A minibinder against a DUF2511 domain-containing protein

The target was a DUF2511 domain-containing protein from Chryseobacterium, possibly a single domain of it. Its site was built from loops and helices bearing aromatic, aliphatic and polar groups.

Target sequence: MSCNSTEHKTLKFTKANYNGKWPFSVSQVEIYCSGYSQIYCKADNGKTYALNGSAKGASHNDPSISKVEEIWLDDPDWEGLKISYGDFITQGLILCENR

Starting minibinder, 81 residues: QPYAFYRDAKGLSEEEKREFIAFLKRILERVRRFFGRLSSRYRRFYAALEAVVKSGVIPSYYVSDYLNAAQDLLKAAKALQ

Structure prediction before any mutation:
């Protein structure tokens, strides 16, 4: 029997409840793990973004996966830096271990 | 159009590569004196950035990972000041 579900377990983060600088121009993301250690998020704009290098490499030819730079905010306090979403990667990697 | 950095390193001009390497060097210089007080997680971030700086080779698709790590290192170092 074949199961074609692409989404099992996610972690939801919202701008309203986030402790720290919110890194995105969207207000809600659902983080999930796919494959070996590929971390993605589905945003409330209906788009899915690859967040880490593993996901970006795996999805680079997939037109259904959008580029995170479309929603990734500049940090006004640090010229040349974006507001870090590293916590979302850390949390996503925990999902990879517990799926 | 999104930044070329996150696609892969061949999408960066030689000037952009040099600028990215110089940027990472500045981050490492700012946090170096705190290395011994960093957690193992942040020391691994430091080591990853240092490897890029020393080799001059930017792994494809990982620029965003390095940007996240750099920001997190600066935050961790600031908390130790």
């Amino acid at each position: 029997m074949s199961c074609n579900s692409t989404e099992h377990k996610t972690l939801k983060f919202t701008k309203a409840n986030y402790n720290g600088k919110w890194p995105f121009s969207v207000s809600q993301v659902e983080i999930y793990c796919s494959g070996y250690s590929q971390i993605y998020c589905k945003a409330d704009n209906g788009k899915t973004y690859a967040l880490n290098g593993s996901a970006k490499g795996a999805s680079h030819n997939d037109p259904s996966i959008s580029k995170v730079e479309e929603i990734w905010l500049d940090d006004p306090d640090w010229e040349g830096l974006k507001i870090s979403y590293g916590d979302f990667i850390t949390q996503g990697l925990i999902l990879c271990e517990n799926r | 159009q999104p930044y070329a950095f996150y696609r892969d390193a061949k999408g960066l001009s030689e000037e952009e590569k040099r600028e990215f390497i110089a940027f990472l060097k500045r981050i490492l210089e700012r946090v170096r004196r705190f290395f011994g007080r960093l957690s193992s997680r942040y020391r691994r971030f430091y080591a990853a950035l240092e490897a890029v700086v020393k080799s001059g080779v930017i792994p494809s698709y990982y620029v965003s990972d390095y940007l996240n790590a750099a920001q997190d290192l600066l935050k961790a170092a600031k908390a130790l000041q």

At the start, binder helix 3 lay across target Lys56, Trp72 and Ser84, the preceding loop met the target helix around Gly53, and binder helix 1 touched target Trp78 and Leu81. All structures and binding effects described here were computed, not measured. Each variant was made from the running best and compared with it.

The first variant, Ser64Asp in binder helix 3, scored level with the starting design. Serine's hydrogen bond to target Lys56 became a salt bridge, but the carboxylate also sat near the like charge of target Glu69. The pose shifted, pairing binder Arg7 with Glu69 and breaking the hydrogen bond from binder Gln71 to target Asp75. Gains and losses may have cancelled, and serine stayed.

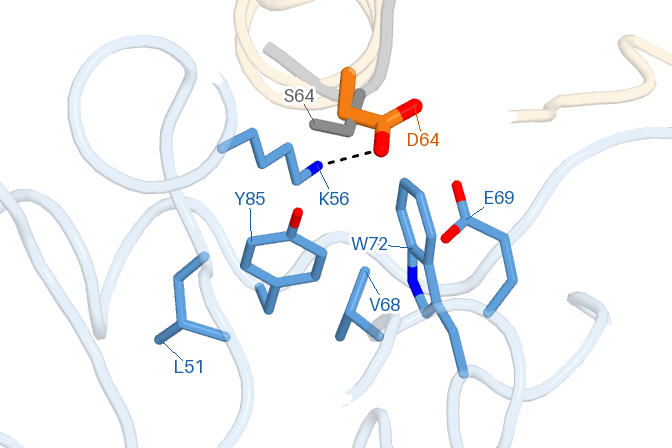
Ser64Asp near target Lys56, Glu69 and Trp72, with the old side chain gray, the new one orange and target residues blue. Dashes in these pictures mark polar contacts in a single prediction; the discussion ignores those that don't recur across predictions.

Gln71Ser, further along helix 3, was predicted to bind far better and became the running best. Glutamine had hydrogen-bonded to target Asp75 and rested against Leu81 and Ser84. Serine kept the Ser84 contact, and binder Phe23 newly reached target Gly80. The shorter side chain perhaps let the binder settle closer to this loop, outweighing the lost hydrogen bond.

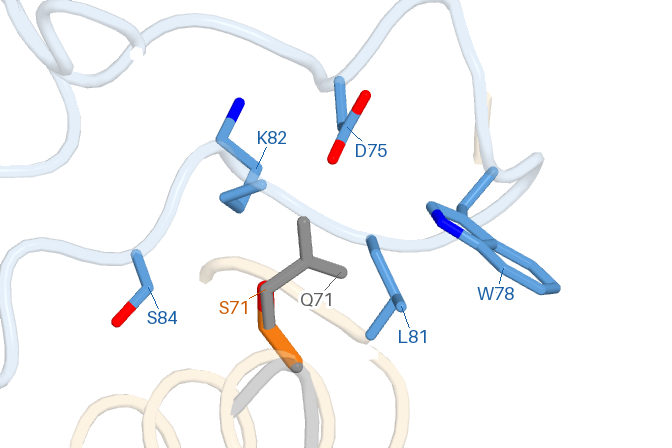
Gln71Ser beside target Asp75, Leu81 and Ser84.

Asp65Ile/Leu67Ile, both in helix 3, scored far below the running best and was discarded. Aspartate had touched target Asn52 and hydrogen-bonded to the Gly53 backbone, while leucine had leaned on target Trp72. The variant could not be placed reliably. Isoleucine's side chain cannot form that hydrogen bond and branches closer to the backbone than leucine's, so either substitution could have been responsible.

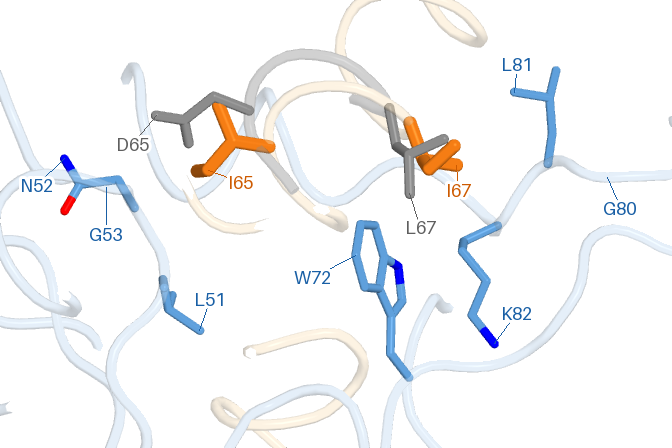
Asp65Ile/Leu67Ile laid onto the earlier pose, near target Asn52, Gly53 and Trp72.

Ala9Pro, in the binder's N-terminal loop, was predicted to be harmless but was not adopted. Neither residue held a lasting target contact. Nearby, binder Tyr3 and Tyr6 reached target Gly80, and binder Asp8 met target Lys67, possibly because proline restricted the loop, though without net benefit.

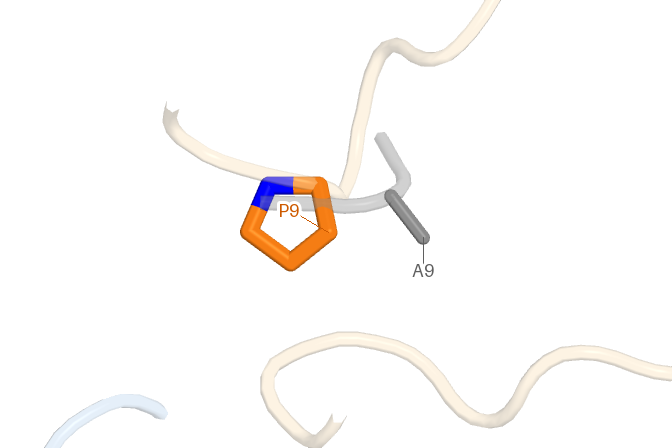
Ala9Pro, with no target residue close enough to draw.

Ser64Thr underperformed in silico and was dropped. Threonine lay against target Lys56 and Trp72 but lost serine's hydrogen bond to the lysine. Its extra methyl group may have crowded the space and turned the hydroxyl away.

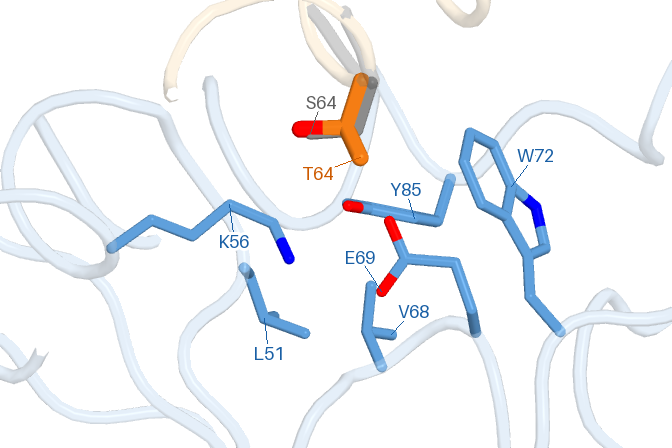
Ser64Thr beside target Lys56 and Trp72.

Pro2Glu left predicted binding about the same, so proline remained. Neither residue at this N-terminal loop position engaged the target steadily, and the new charge apparently found no partner.

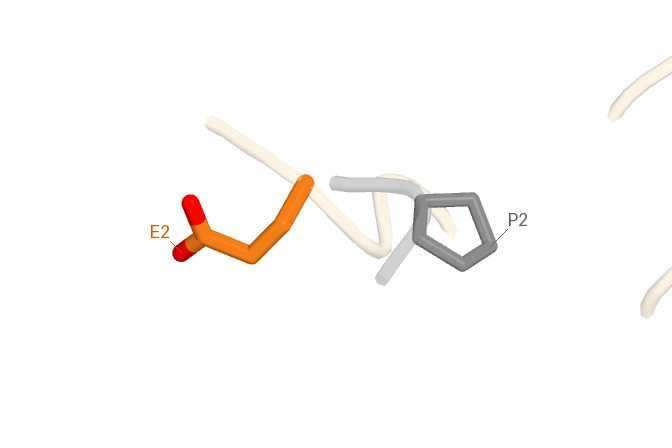
Pro2Glu, with no target residue within drawing range.

Tyr6Leu, in the same loop, scored alongside the running best and was not kept. Leucine touched target Glu69 and Lys82 just as tyrosine had, suggesting that these contacts needed neither the ring nor its hydroxyl.

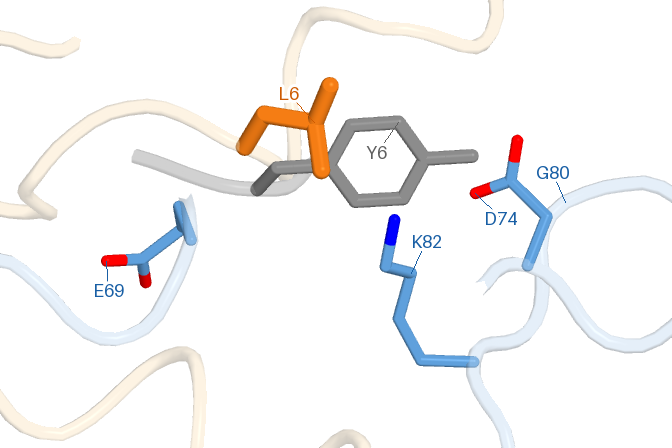
Tyr6Leu near target Glu69 and Lys82.

Phe23Leu/Pro59Arg outperformed the running best in silico and replaced it. In helix 1, leucine preserved phenylalanine's contacts with target Gly80 and Leu81, and binder Ile27, a turn away, gained contact with Leu81. Loop position 59 had no stable target contact before or after, and binder Tyr62 lost a hydrogen bond to the target Ser54 backbone. Snugger aliphatic packing around Leu81 was a plausible cause, but neither substitution was tested alone.

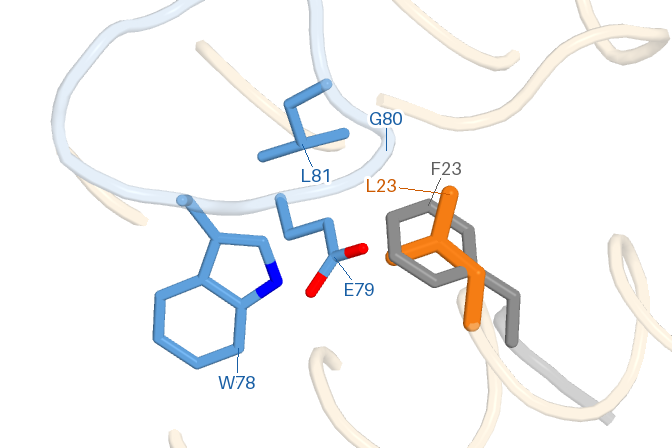
Phe23Leu beside target Trp78, Gly80 and Leu81.

Gln1Arg/Leu67Phe was predicted to bind worse and was set aside. At the N-terminus, arginine gave up glutamine's hydrogen bond to target Asp74. Phenylalanine kept the contact with target Trp72 and extended to Leu81 and Lys82, but binder Leu23, Ile27 and Tyr61 parted from target Gly80, Trp78 and Gly53, respectively. The ring may have wedged the surfaces apart, although the lost hydrogen bond could also have mattered.

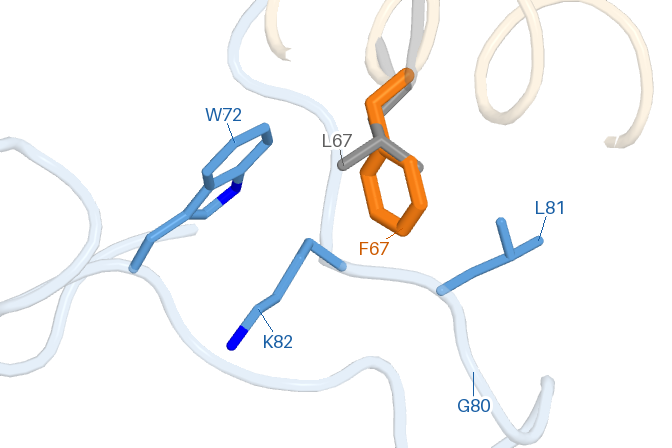
Leu67Phe among target Trp72, Leu81 and Lys82.

Gln1Lys/Ser64Trp scored below the running best, which stood. Lysine also lost the hold on target Asp74. Tryptophan contacted target Lys56, Glu69 and Trp72, hydrogen-bonding to Glu69 instead of Lys56. Its bulk may have been awkward here, but that effect could not be separated from the change at the terminus.

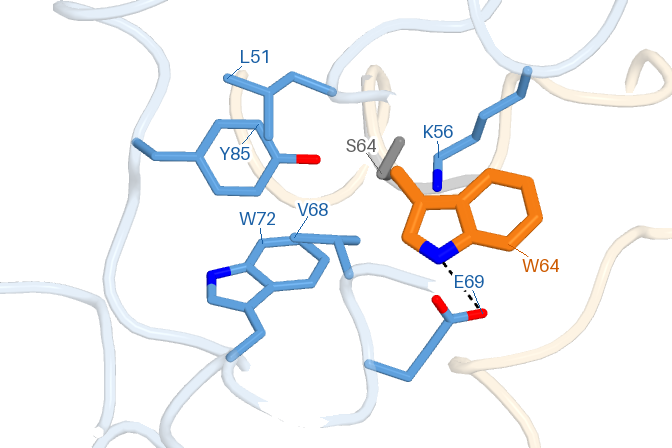
Ser64Trp among target Lys56, Glu69 and Trp72.

Arg30Ser/Ser64Gly was predicted to be harmless, though it was not carried forward. In helix 1, serine only grazed target Trp78, against which arginine had rested. Glycine made scant contact with target Lys56 and Trp72, while binder Tyr62 recovered its hydrogen bond to the target Ser54 backbone. Since binder position 64 accepted glycine and aspartate, avoiding bulk or branching near the backbone seemed more important there than keeping a hydroxyl.

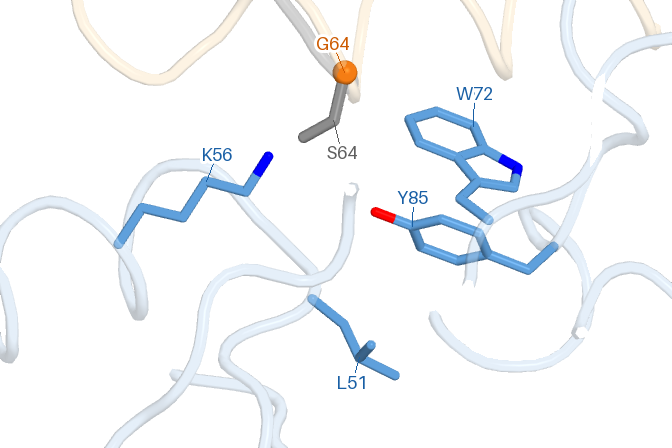
Ser64Gly near target Lys56 and Trp72.

Asp8Glu/Tyr61Ile underperformed by a wide margin in silico and was rejected. In the loop before helix 3, tyrosine had covered target Gly53, Lys56, Gly57 and His60, whereas isoleucine found no lasting contact. Binder Ser64 and Asp65 lost their hydrogen bonds to the target, and Asp65 also left target Asn52. Binder position 8 traded proximity to the like-charged target Glu69 for a faint touch on Lys67. Glycines leave a helix face open to a flat ring, so losing tyrosine was the likelier cause.

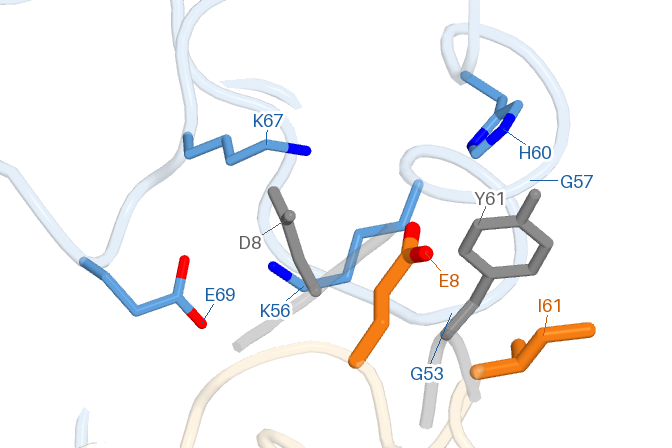
Asp8Glu/Tyr61Ile with target Gly53, Gly57, His60, Lys67 and Glu69.

Pro2His/Tyr61Val was predicted to bind far worse and went no further. Binder position 2 still had no steady partner, valine kept none of tyrosine's contacts, and binder Asp65 again separated from target Asn52. Although neither variant isolated position 61, their similar losses suggested that short, branched side chains could not replace its ring.

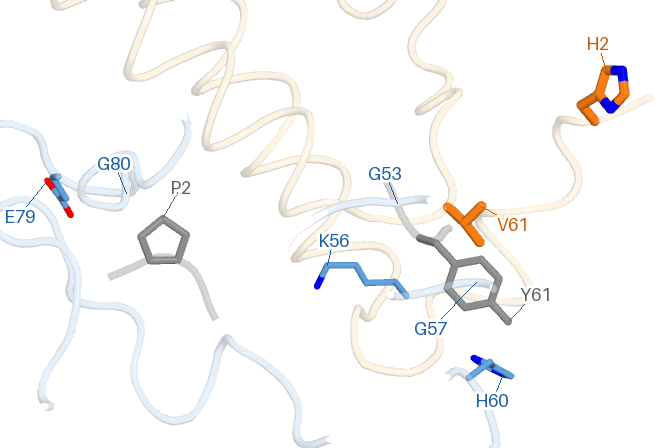
Pro2His/Tyr61Val with target Gly53, Gly57, His60, Glu79 and Gly80.

Phe5Asn, in the N-terminal loop, made little difference in silico and was not retained. A glancing contact with target Gly80 gave way to one with Lys67. Binder Ser64 gained a hydrogen bond to the target Leu51 backbone, and binder Tyr61 slipped off target Gly53. The phenylalanine had probably contributed little to the interface.

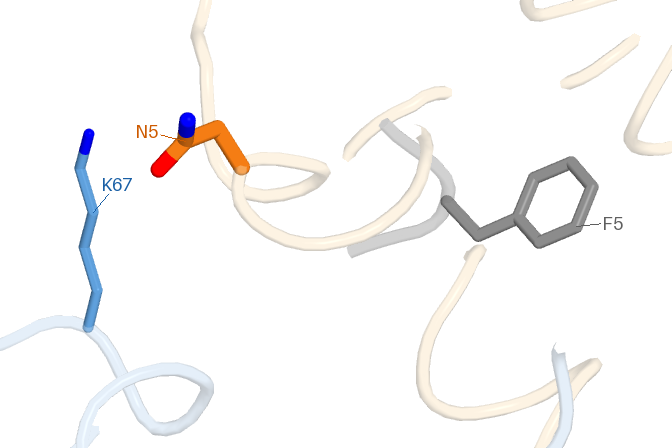
Phe5Asn near target Lys67, with the old binder laid onto the new pose.

Tyr6Val/Leu67Lys was predicted to be very harmful and was discarded. Tyrosine had lain against target Lys82 and leucine against Trp72, but the variant yielded no dependable binding geometry. Placing a charge at a hydrophobic contact was a reasonable suspect, particularly as binder position 6 had tolerated leucine, though valine could have contributed.

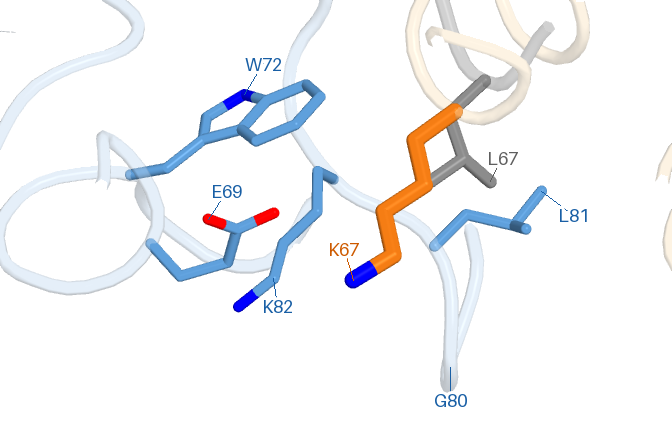
Leu67Lys near target Trp72, Leu81 and Lys82.

With Leu74Ile, late in helix 3, the design scored on a par with the running best, and leucine stayed. Both isomers offered a nonpolar surface to target Trp78. Binder Ser64 lost its hydrogen bond to target Lys56, again suggesting that this bond was dispensable.

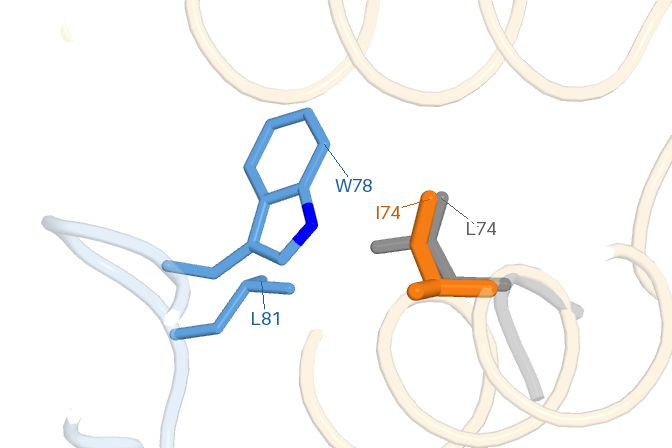
Leu74Ile beside target Trp78 and Leu81.

The best design overall carried Phe23Leu/Pro59Arg/Gln71Ser. It was predicted to bind far better than the starting design, and its interface was modelled with confidence.

Final sequence: QPYAFYRDAKGLSEEEKREFIALLKRILERVRRFFGRLSSRYRRFYAALEAVVKSGVIRSYYVSDYLNAASDLLKAAKALQ

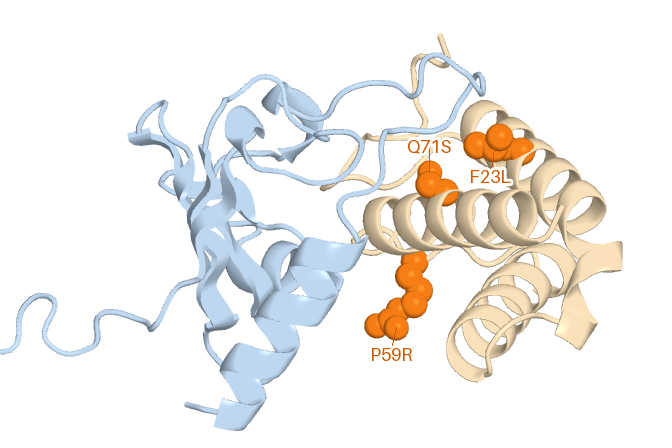
The final complex, with the target pale blue, the binder pale orange and side chains that differ from the start as orange spheres.

Taken together, the predictions favored a binder anchored by helix 3 and the loop before it. They pointed to an aromatic ring at binder position 61 over target Gly53 and Gly57, a hydrogen-bond acceptor at 65 for the Gly53 backbone, and leucine at 67 against target Trp72, although each preference was inferred from paired substitutions. The clearest single gain came from a small polar residue at 71, where serine ultimately hydrogen-bonded to the target Lys82 backbone. Position 64 suited serine, aspartate or glycine, and aliphatic side chains at 23, 27 and 74 covered target Trp78 and Leu81. Binder Arg41, Asn68 and Asp72 supplied further hydrogen bonds but were never varied.

The predictions disfavored threonine at binder position 64, along with variants carrying tryptophan there, isoleucine or valine at 61, isoleucine at 65, any tested replacement of Leu67, or a basic residue in place of Gln1. Single substitutions at loop positions 2, 5, 6 and 9 changed little. Added contacts alone did not ensure better predicted binding, and side chains that fitted the available space appeared to matter more.